The binder covers a patch of helices and loops where nonpolar side chains lie among arginines and lysines. This surface belongs to a DNA binding HTH (helix-turn-helix) domain-containing protein from unclassified Dolichocephalovirinae, and the sequence shown may be just one domain of it.

Target: MGRPATVDPMDVVAFVRAGNLAAEAARQFNISRVRVRQILLDKAPDLIPNKPRNVPRDEARAMKRRQKNLMKETLDALTSTQTKVEAAAKLDLTVSGLNSRIARLGIEHKVALEDRTADLKERTRKALKAAPSKAQAARDLGISPSGLNSRIERFGLVDPFNPLLAANG

Starting design, an 81-residue minibinder: SSREKRELLDYAFFYSPDDQERLLEQLEEAGEDELAERLRRIIEAIARIIADGKAAGLSDEEIDDRINDFLFELVQEVRAS

Computed backbone of the complex, before any changes:
């Protein structure tokens, strides 16, 4: 069905008052999202959902500062650690929580935490080769011994510190 | 709830990304994890639609139509559940 030549704004209002959503009205009347907003702002502003609860101007400014501080804190954690797991731990978040924060701050395309599996594998392999012990290799990589063991398994690396017993596994 | 999910869709329809982020923060602070994750996905999808549309040279109207199509699809999911 093509767009009608004119739309009666009060038909749109009645449709939304009946309990339909604004996106449904745009589809029903074949009009743009912008046009639905204009009609409701002009004819029925009571149908537009309320903004988040009133925040005094000082609190709004504090929230902007908090957002800036969250961005700085998140970027600092990402640049000062080697993995998202480490960055999330530093921020007292899960990895999922860190991903949610990164998305909320809109910084995915601005500061990439690239999953460089090949790079991480090579860094881990080099540390294992260079260190005199597994404990030192873990310290050199900035991870726990259990984190290093997980990387060895994940990447199928040879553990040079594991006696011949590892070959049984 | 279903009503709260529908309210998120109207909120996303009417309000700017900055306003949407303020609501997301409030939902996270309130422990409303499911609603917060749902809103986060909406915010991300709209940002992707805008970025992809601008890169493809689409007009603001064409981008807005794509945003509305996305929001309408979500309405259908909420009503079906």
């Amino acid at each position: 069905m093509g767009r009608p030549a004119t739309v009666d704004p009060m038909d749109v209002v009645a449709f939304v008052r009946a309990g339909n959503l604004a996106a449904e009205a745009a589809r029903q009347f074949n009009i743009s999202r912008v046009r639905v907003r204009q009609i409701l702002l002009d004819k029925a502003p009571d149908l537009i959902p309320n903004k988040p609860r009133n925040v005094p101007r000082d609190e709004a400014r504090a929230m902007k500062r908090r957002q800036k501080n969250l961005m700085k804190e998140t970027l600092d954690a990402l640049t000062s650690t080697q993995t998202k797991v480490e960055a999330a731990a530093k921020l007292d978040l899960t990895v999922s929580g860190l991903n949610s924060r990164i998305a909320r701050l809109g910084i995915e395309h601005k500061v990439a935490l690239e999953d460089r599996t090949a790079d991480l594998k090579e860094r881990t392999r080099k540390a294992l080769k260079a260190a005199p012990s597994k404990a030192q290799a873990a310290r050199d990589l900035g991870i726990s011994p259990s984190g290093l063991n997980s990387r060895i398994e994940r990447f199928g690396l040879v553990d040079p510190f594991n006696p011949l017993l590892a070959a049984n596994g | 709830s279903s009503r709260e999910k529908r309210e998120l869709l109207d909120y996303a329809f009417f309000y700017s990304p900055d306003d949407q982020e303020r609501l997301l923060e409030q939902l996270e602070e309130a422990g409303e994890d499911e609603l917060a994750e749902r809103l986060r996905r909406i915010i991300e999808a709209i940002a992707r639609i805008i970025a992809d549309g601008k890169a493809a040279g689409l007009s603001d109207e064409e981008i807005d139509d794509r945003i509305n199509d996305f929001l309408f699809e979500l309405v259908q999911e909420v009503r079906a559940s």

All structures and outcomes here are computational predictions, so each effect on binding is computed rather than measured in an experiment. Mutations are always in the binder. Each design is made from the running best and compared with it, beginning with the starting design.

Q: What does F13L, in the binder's first helix, do to the modelled interface?

A: It deteriorates sharply, and the mutation is dropped. The binder's F13 lies against target A22, A23, R33, V36 and R37, while its backbone hydrogen-bonds to both arginines. With leucine, the binder cannot be placed reliably. Leucine is also nonpolar, so the site probably needs the breadth and flatness of the ring.

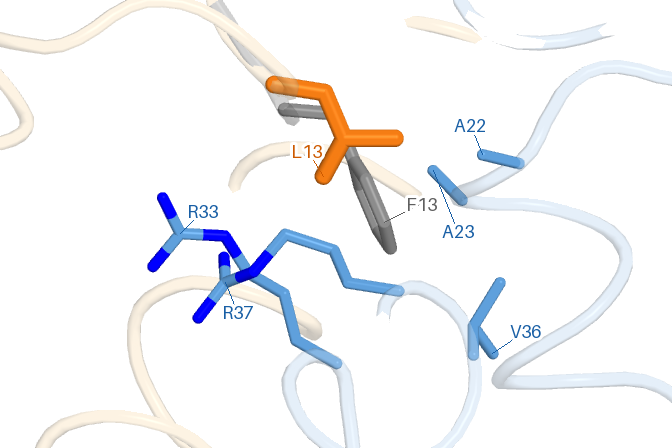
F13L laid onto the earlier pose beside target A22, A23, R33, V36 and R37, with the old side chain gray, the new one orange and the target's residues blue. These views use one predicted model apiece and draw its polar contacts as dashes; the description keeps to bonds found in a majority of the models.

Q: How does F14V fare, one position along?

A: Predicted affinity decreases steeply, so the starting design remains the running best. The binder's F14 reaches a largely nonpolar group of target residues: A22, R37, L40, I48 and P49. The valine design has no dependable binding position. A short, branched side chain plausibly cannot span that group.

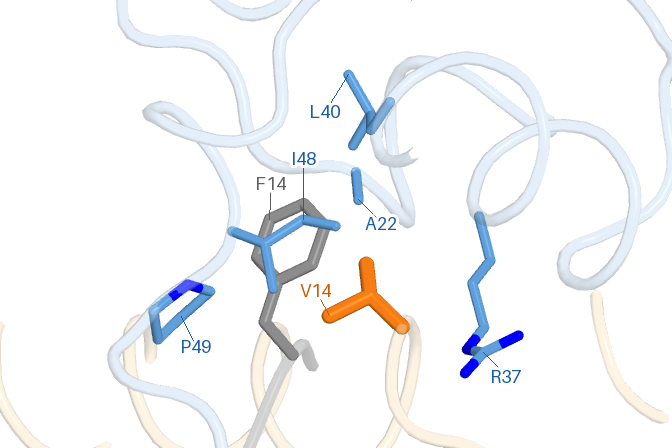
F14V with target A22, R37, L40, I48 and P49.

Q: What follows from R6L, earlier in the same helix?

A: Predicted affinity increases, and this design becomes the running best. Both arginine and leucine rest against target L21, but leucine offers it an uncharged, nonpolar partner, which may explain the gain. Elsewhere, the backbone of binder A12 gains a hydrogen bond to target R33, binder D19 settles against target K51, and binder Q76 hydrogen-bonds to target E24.

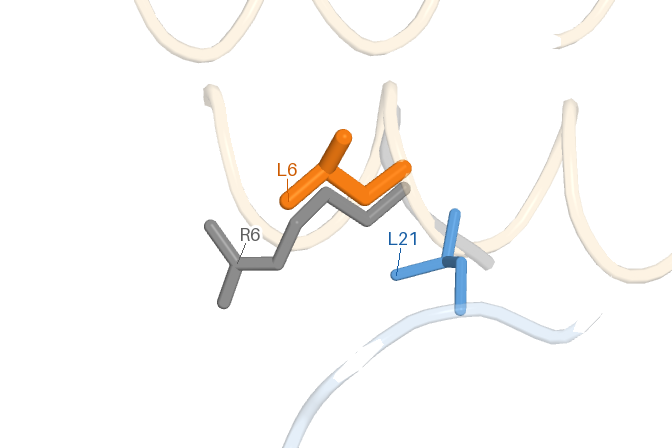
R6L beside target L21, with the old binder laid onto the new pose.

Q: What happens when A12L in helix 1 is paired with E28Y in helix 2?

A: The modelled interface deteriorates, and neither mutation is kept. The backbone hydrogen bond from binder A12 to target R33 gives way to a glancing contact. The binder's E28 lies against target R104, which the tyrosine only grazes. A new contact between binder R22 and target P52 evidently does not compensate. Either mutation could be responsible.

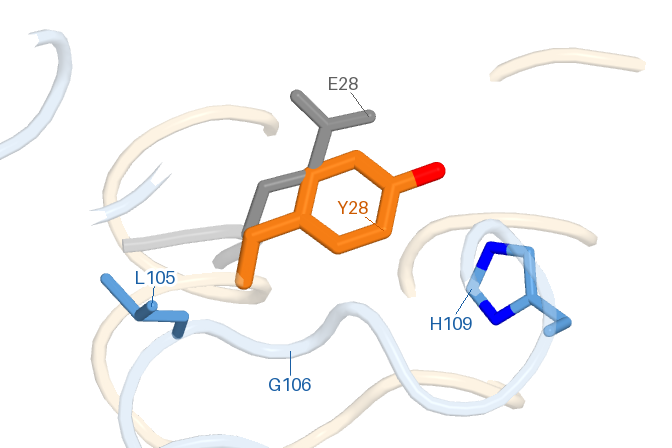
E28Y with target L105, G106 and H109, the old binder laid onto the new pose.

Q: Does R22Q, in helix 2, change predicted affinity?

A: Yes, it increases, and R22Q joins R6L in the running best. Neither the arginine nor the glutamine touches the target consistently in these models, so direct contacts do not explain the result. Binder N68 does gain a contact with target A23. Removing a positive charge near a basic surface might also help.

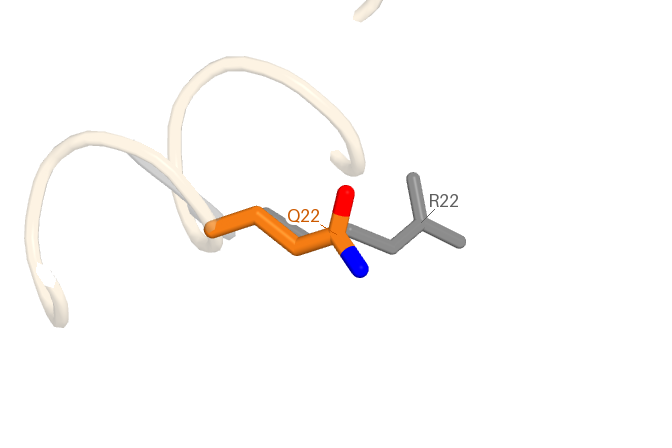
R22Q, with the old binder laid onto the new pose and no target residue near enough to draw.

Q: How do L6Q in helix 1 and E32D in the loop after helix 2 perform together?

A: Predicted affinity decreases, and the running best stands. Glutamine still meets target L21, though with a polar tip. The binder's E32 forms a salt bridge with target R61, whereas the shorter aspartate finds no lasting partner. Binder N68 also loses target A23, while binder F13 gains target A26. Both substitutions offer plausible causes, and this design cannot separate them.

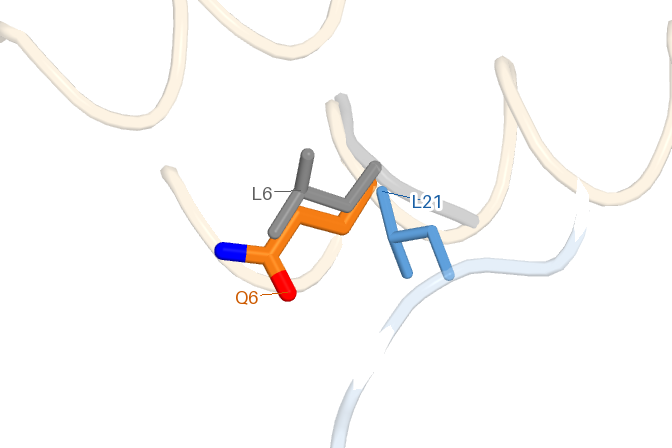
L6Q beside target L21, with the old binder laid onto the new pose.

Q: What is the effect of combining F13L and F14L?

A: The modelled interface deteriorates severely, and both are discarded. The binder's rings had covered the target from A22 and A23 across to L40, I48 and P49, and with two leucines no trustworthy complex emerges. F13L is already very damaging alone, so this says little about leucine at binder position 14.

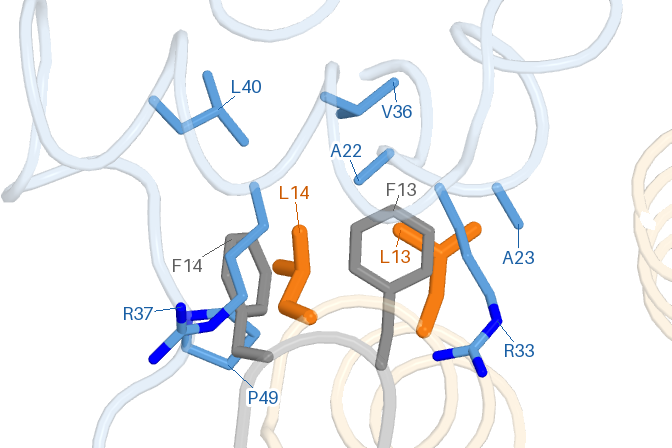
F13L and F14L with target A22, A23, R33, V36, R37, L40 and P49.

Q: And L6I in helix 1 together with A30M in helix 2?

A: There is a large decrease in predicted affinity, leaving the running best unchanged. Beforehand, binder L6 rests on target L21 and binder A30 just brushes target R61. Afterwards, the binder's placement is uncertain. Isoleucine branches closer to the backbone than leucine, and methionine needs more room than alanine. Either might disturb the fit, but the contacts do not settle which.

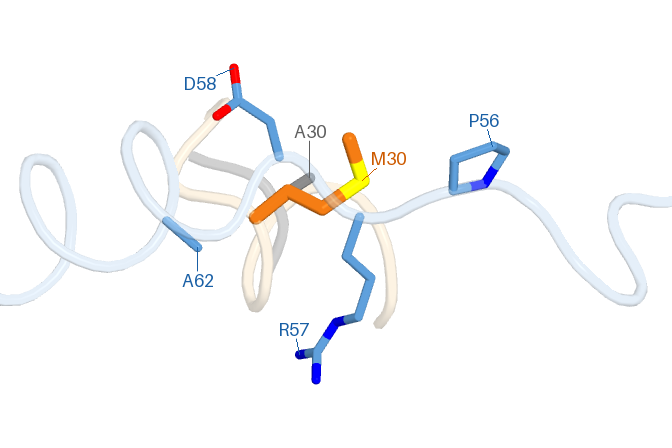
A30M laid onto the earlier pose, with target P56, R57, D58 and A62.

Q: What comes of R79E, near the end of helix 4?

A: Predicted affinity decreases greatly, and the arginine stays. The binder's R79 makes a salt bridge with target E24, and the glutamate design yields no convincing bound arrangement. The likely reason is that attraction becomes repulsion. Although much of the target is basic, this spot carries a negative charge.

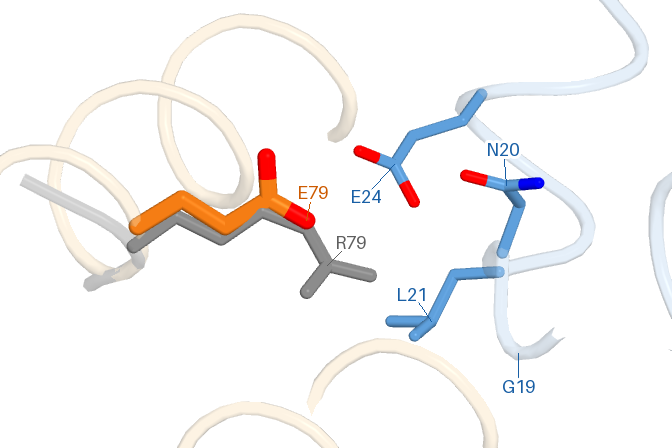
R79E laid onto the earlier pose, with target G19, N20, L21 and E24.

Q: How does the interface respond to Q26N in helix 2 plus N68S in helix 4?

A: The modelled interface improves, and both mutations enter the running best. Shortening binder Q26 leaves only a faint contact with target P52. The binder's N68 touches target A23 and hydrogen-bonds to its backbone, whereas the serine lies against target R33. Meanwhile, binder F72 gains target A23 and binder F13 gains target A26. The smaller serine may let these rings settle closer, though neither mutation is tested alone.

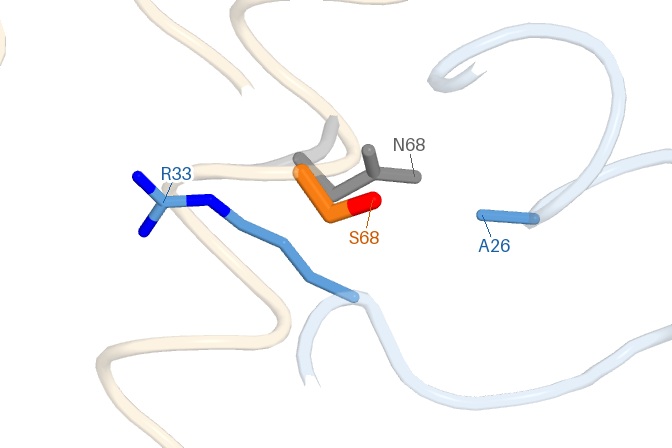
N68S with target A26 and R33, the old binder laid onto the new pose.

Q: What results from F14M in helix 1 with E28P in helix 2?

A: The modelled interface deteriorates markedly, so neither is carried forward. Methionine keeps target R37, L40 and P49 but loses the ring's contacts with A22 and I48. Binder E28 has no regular partner at this stage, while the proline, a residue that often distorts helices, meets target P56 and R61.

The binder also shifts. Its L8 gains target P52, its Y11 gains target N50, and its E32 forms a salt bridge with target R61. However, binder A12 loses its backbone hydrogen bond to target R33, and binder F13 loses both its packing and its hydrogen bond with target R37. Peripheral gains apparently cannot offset these central losses, whichever mutation causes them.

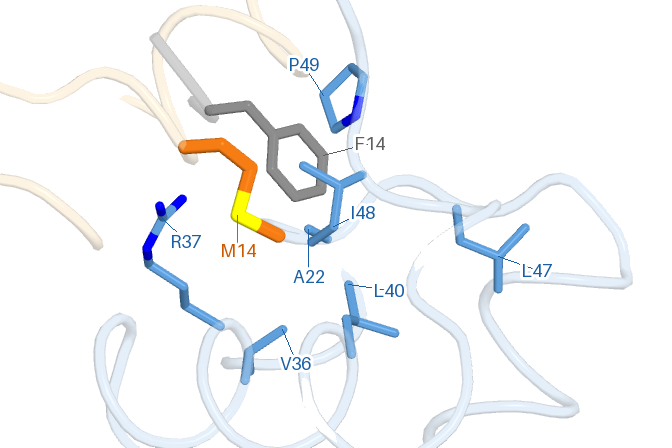
F14M with target A22, V36, R37, L40, L47, I48 and P49.

Q: Where does E29Y, in helix 2, leave the design?

A: Predicted affinity is essentially unchanged, and the running best keeps its glutamate. The binder's E29 forms a salt bridge with target R61. Tyrosine instead leans on target A60 and K64 as the binder shifts position. The new packing seems to be worth about as much as the lost charge pair.

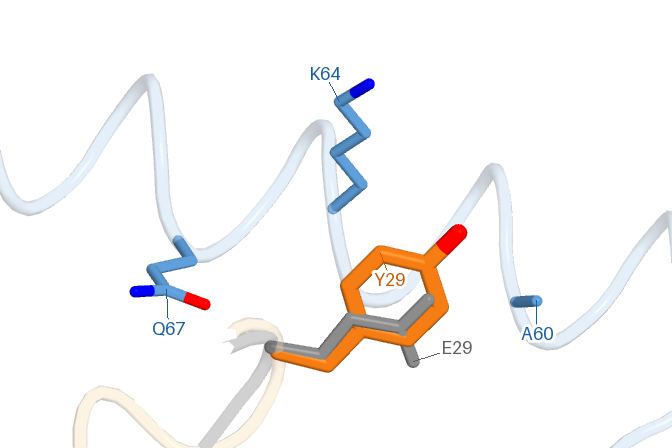
E29Y with target A60, K64 and Q67, the old binder laid onto the new pose.

Q: What about F13W in helix 1 alongside L71A in helix 4?

A: A steep decrease in predicted affinity follows, and both are set aside. Binder F13 sits among target A22, A23, A26, R33, V36 and R37, while binder L71 only skims target A23. The mutant has no reliable docked position. Tryptophan may be too bulky, or losing the leucine may weaken the binder's own helix packing.

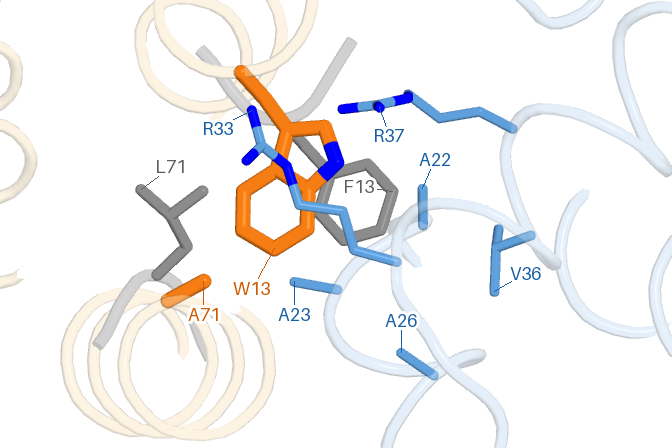
F13W and L71A laid onto the earlier pose, with target A22, A23, A26, R33, V36 and R37.

Q: How do Y11F in helix 1 and E25R in helix 2 affect the prediction?

A: The modelled interface improves, making this design the running best. Phenylalanine keeps the tyrosine's contact with target P52 while shedding the hydroxyl. Binder E25 lightly touches target R61, and the arginine has no persistent partner. Binder Y15 gains a contact with target N50. A less polar ring may suit the proline, but the credit cannot be divided between the mutations.

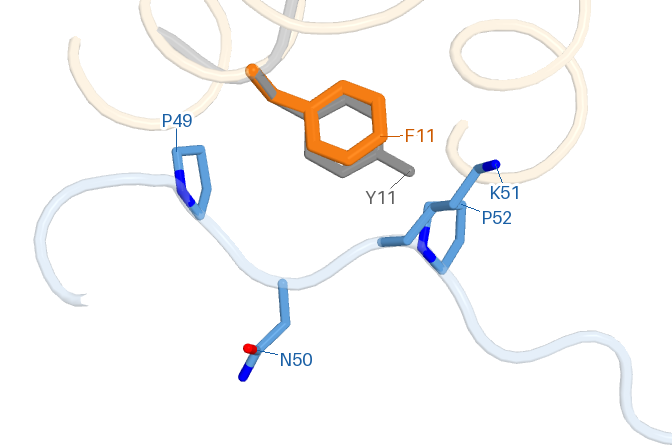
Y11F with target P49, N50, K51 and P52, the old binder laid onto the new pose.

Q: What do D10Q and F14L, both in helix 1, do together?

A: Predicted affinity decreases sharply, and neither is adopted. Binder D10 touches target L21 and hydrogen-bonds to the backbone of target A22, while binder F14 lies against target A22, R37, L40, I48 and P49. With both replaced, the model finds no credible placement. The longer, neutral glutamine may miss the hydrogen bond, and leucine may underfill the ring's site. Their separate effects are unknown.

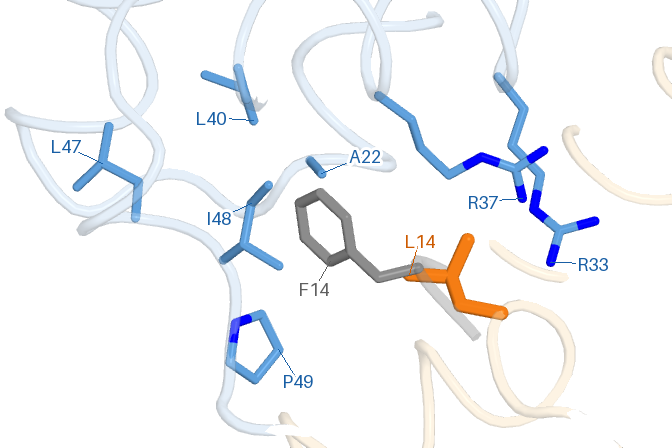
F14L laid onto the earlier pose, with target A22, R33, R37, L40, L47, I48 and P49.

The best design overall carries R6L, Y11F, R22Q, E25R, Q26N and N68S. Its interface is modelled with confidence, and its predicted affinity is far higher than that of the starting design.

Final design: SSREKLELLDFAFFYSPDDQEQLLRNLEEAGEDELAERLRRIIEAIARIIADGKAAGLSDEEIDDRISDFLFELVQEVRAS

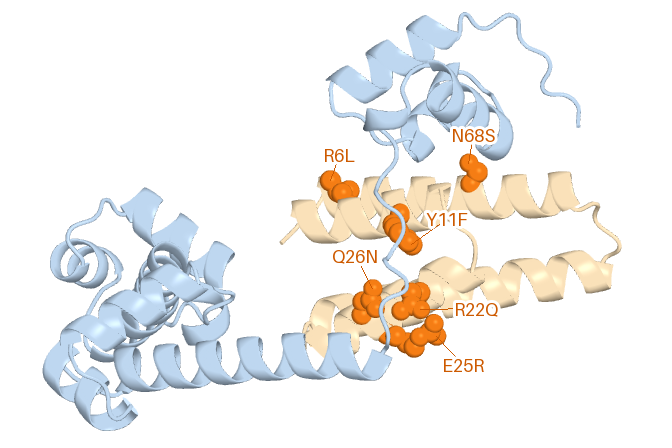
The whole final complex, with the target pale blue, the binder pale orange and the side chains that differ from the start as orange spheres.

Against this target, the predictions favor phenylalanines at binder positions 13 and 14. The first fits among target A22, A23, A26, R33, V36 and R37, and the second extends to L40, I48 and P49. They also favor a positive side chain at binder position 79, facing target E24, and leucine over arginine at position 6, beside target L21. The best model has a phenylalanine at binder position 11 against target P52, a neutral glutamine at 22 and a small serine at 68, although only the glutamine is tested alone.

That model also retains hydrogen bonds from binder D10 and Y15 to the target backbone, and from the backbone of binder A12 and F13 to target R33. Binder D19, D64 and D65 form salt bridges with target K51, R33 and R3, respectively, and binder F72 and V75 add packing around target E24. None of these is mutated on its own, apart from F13. Binder position 29 appears more tolerant, accepting glutamate or tyrosine.

The predictions argue most clearly against leucine at binder position 13, valine at 14 and glutamate at 79. Every other design that replaces either central phenylalanine also fares much worse, so the models favor keeping those rings and refining the residues around them.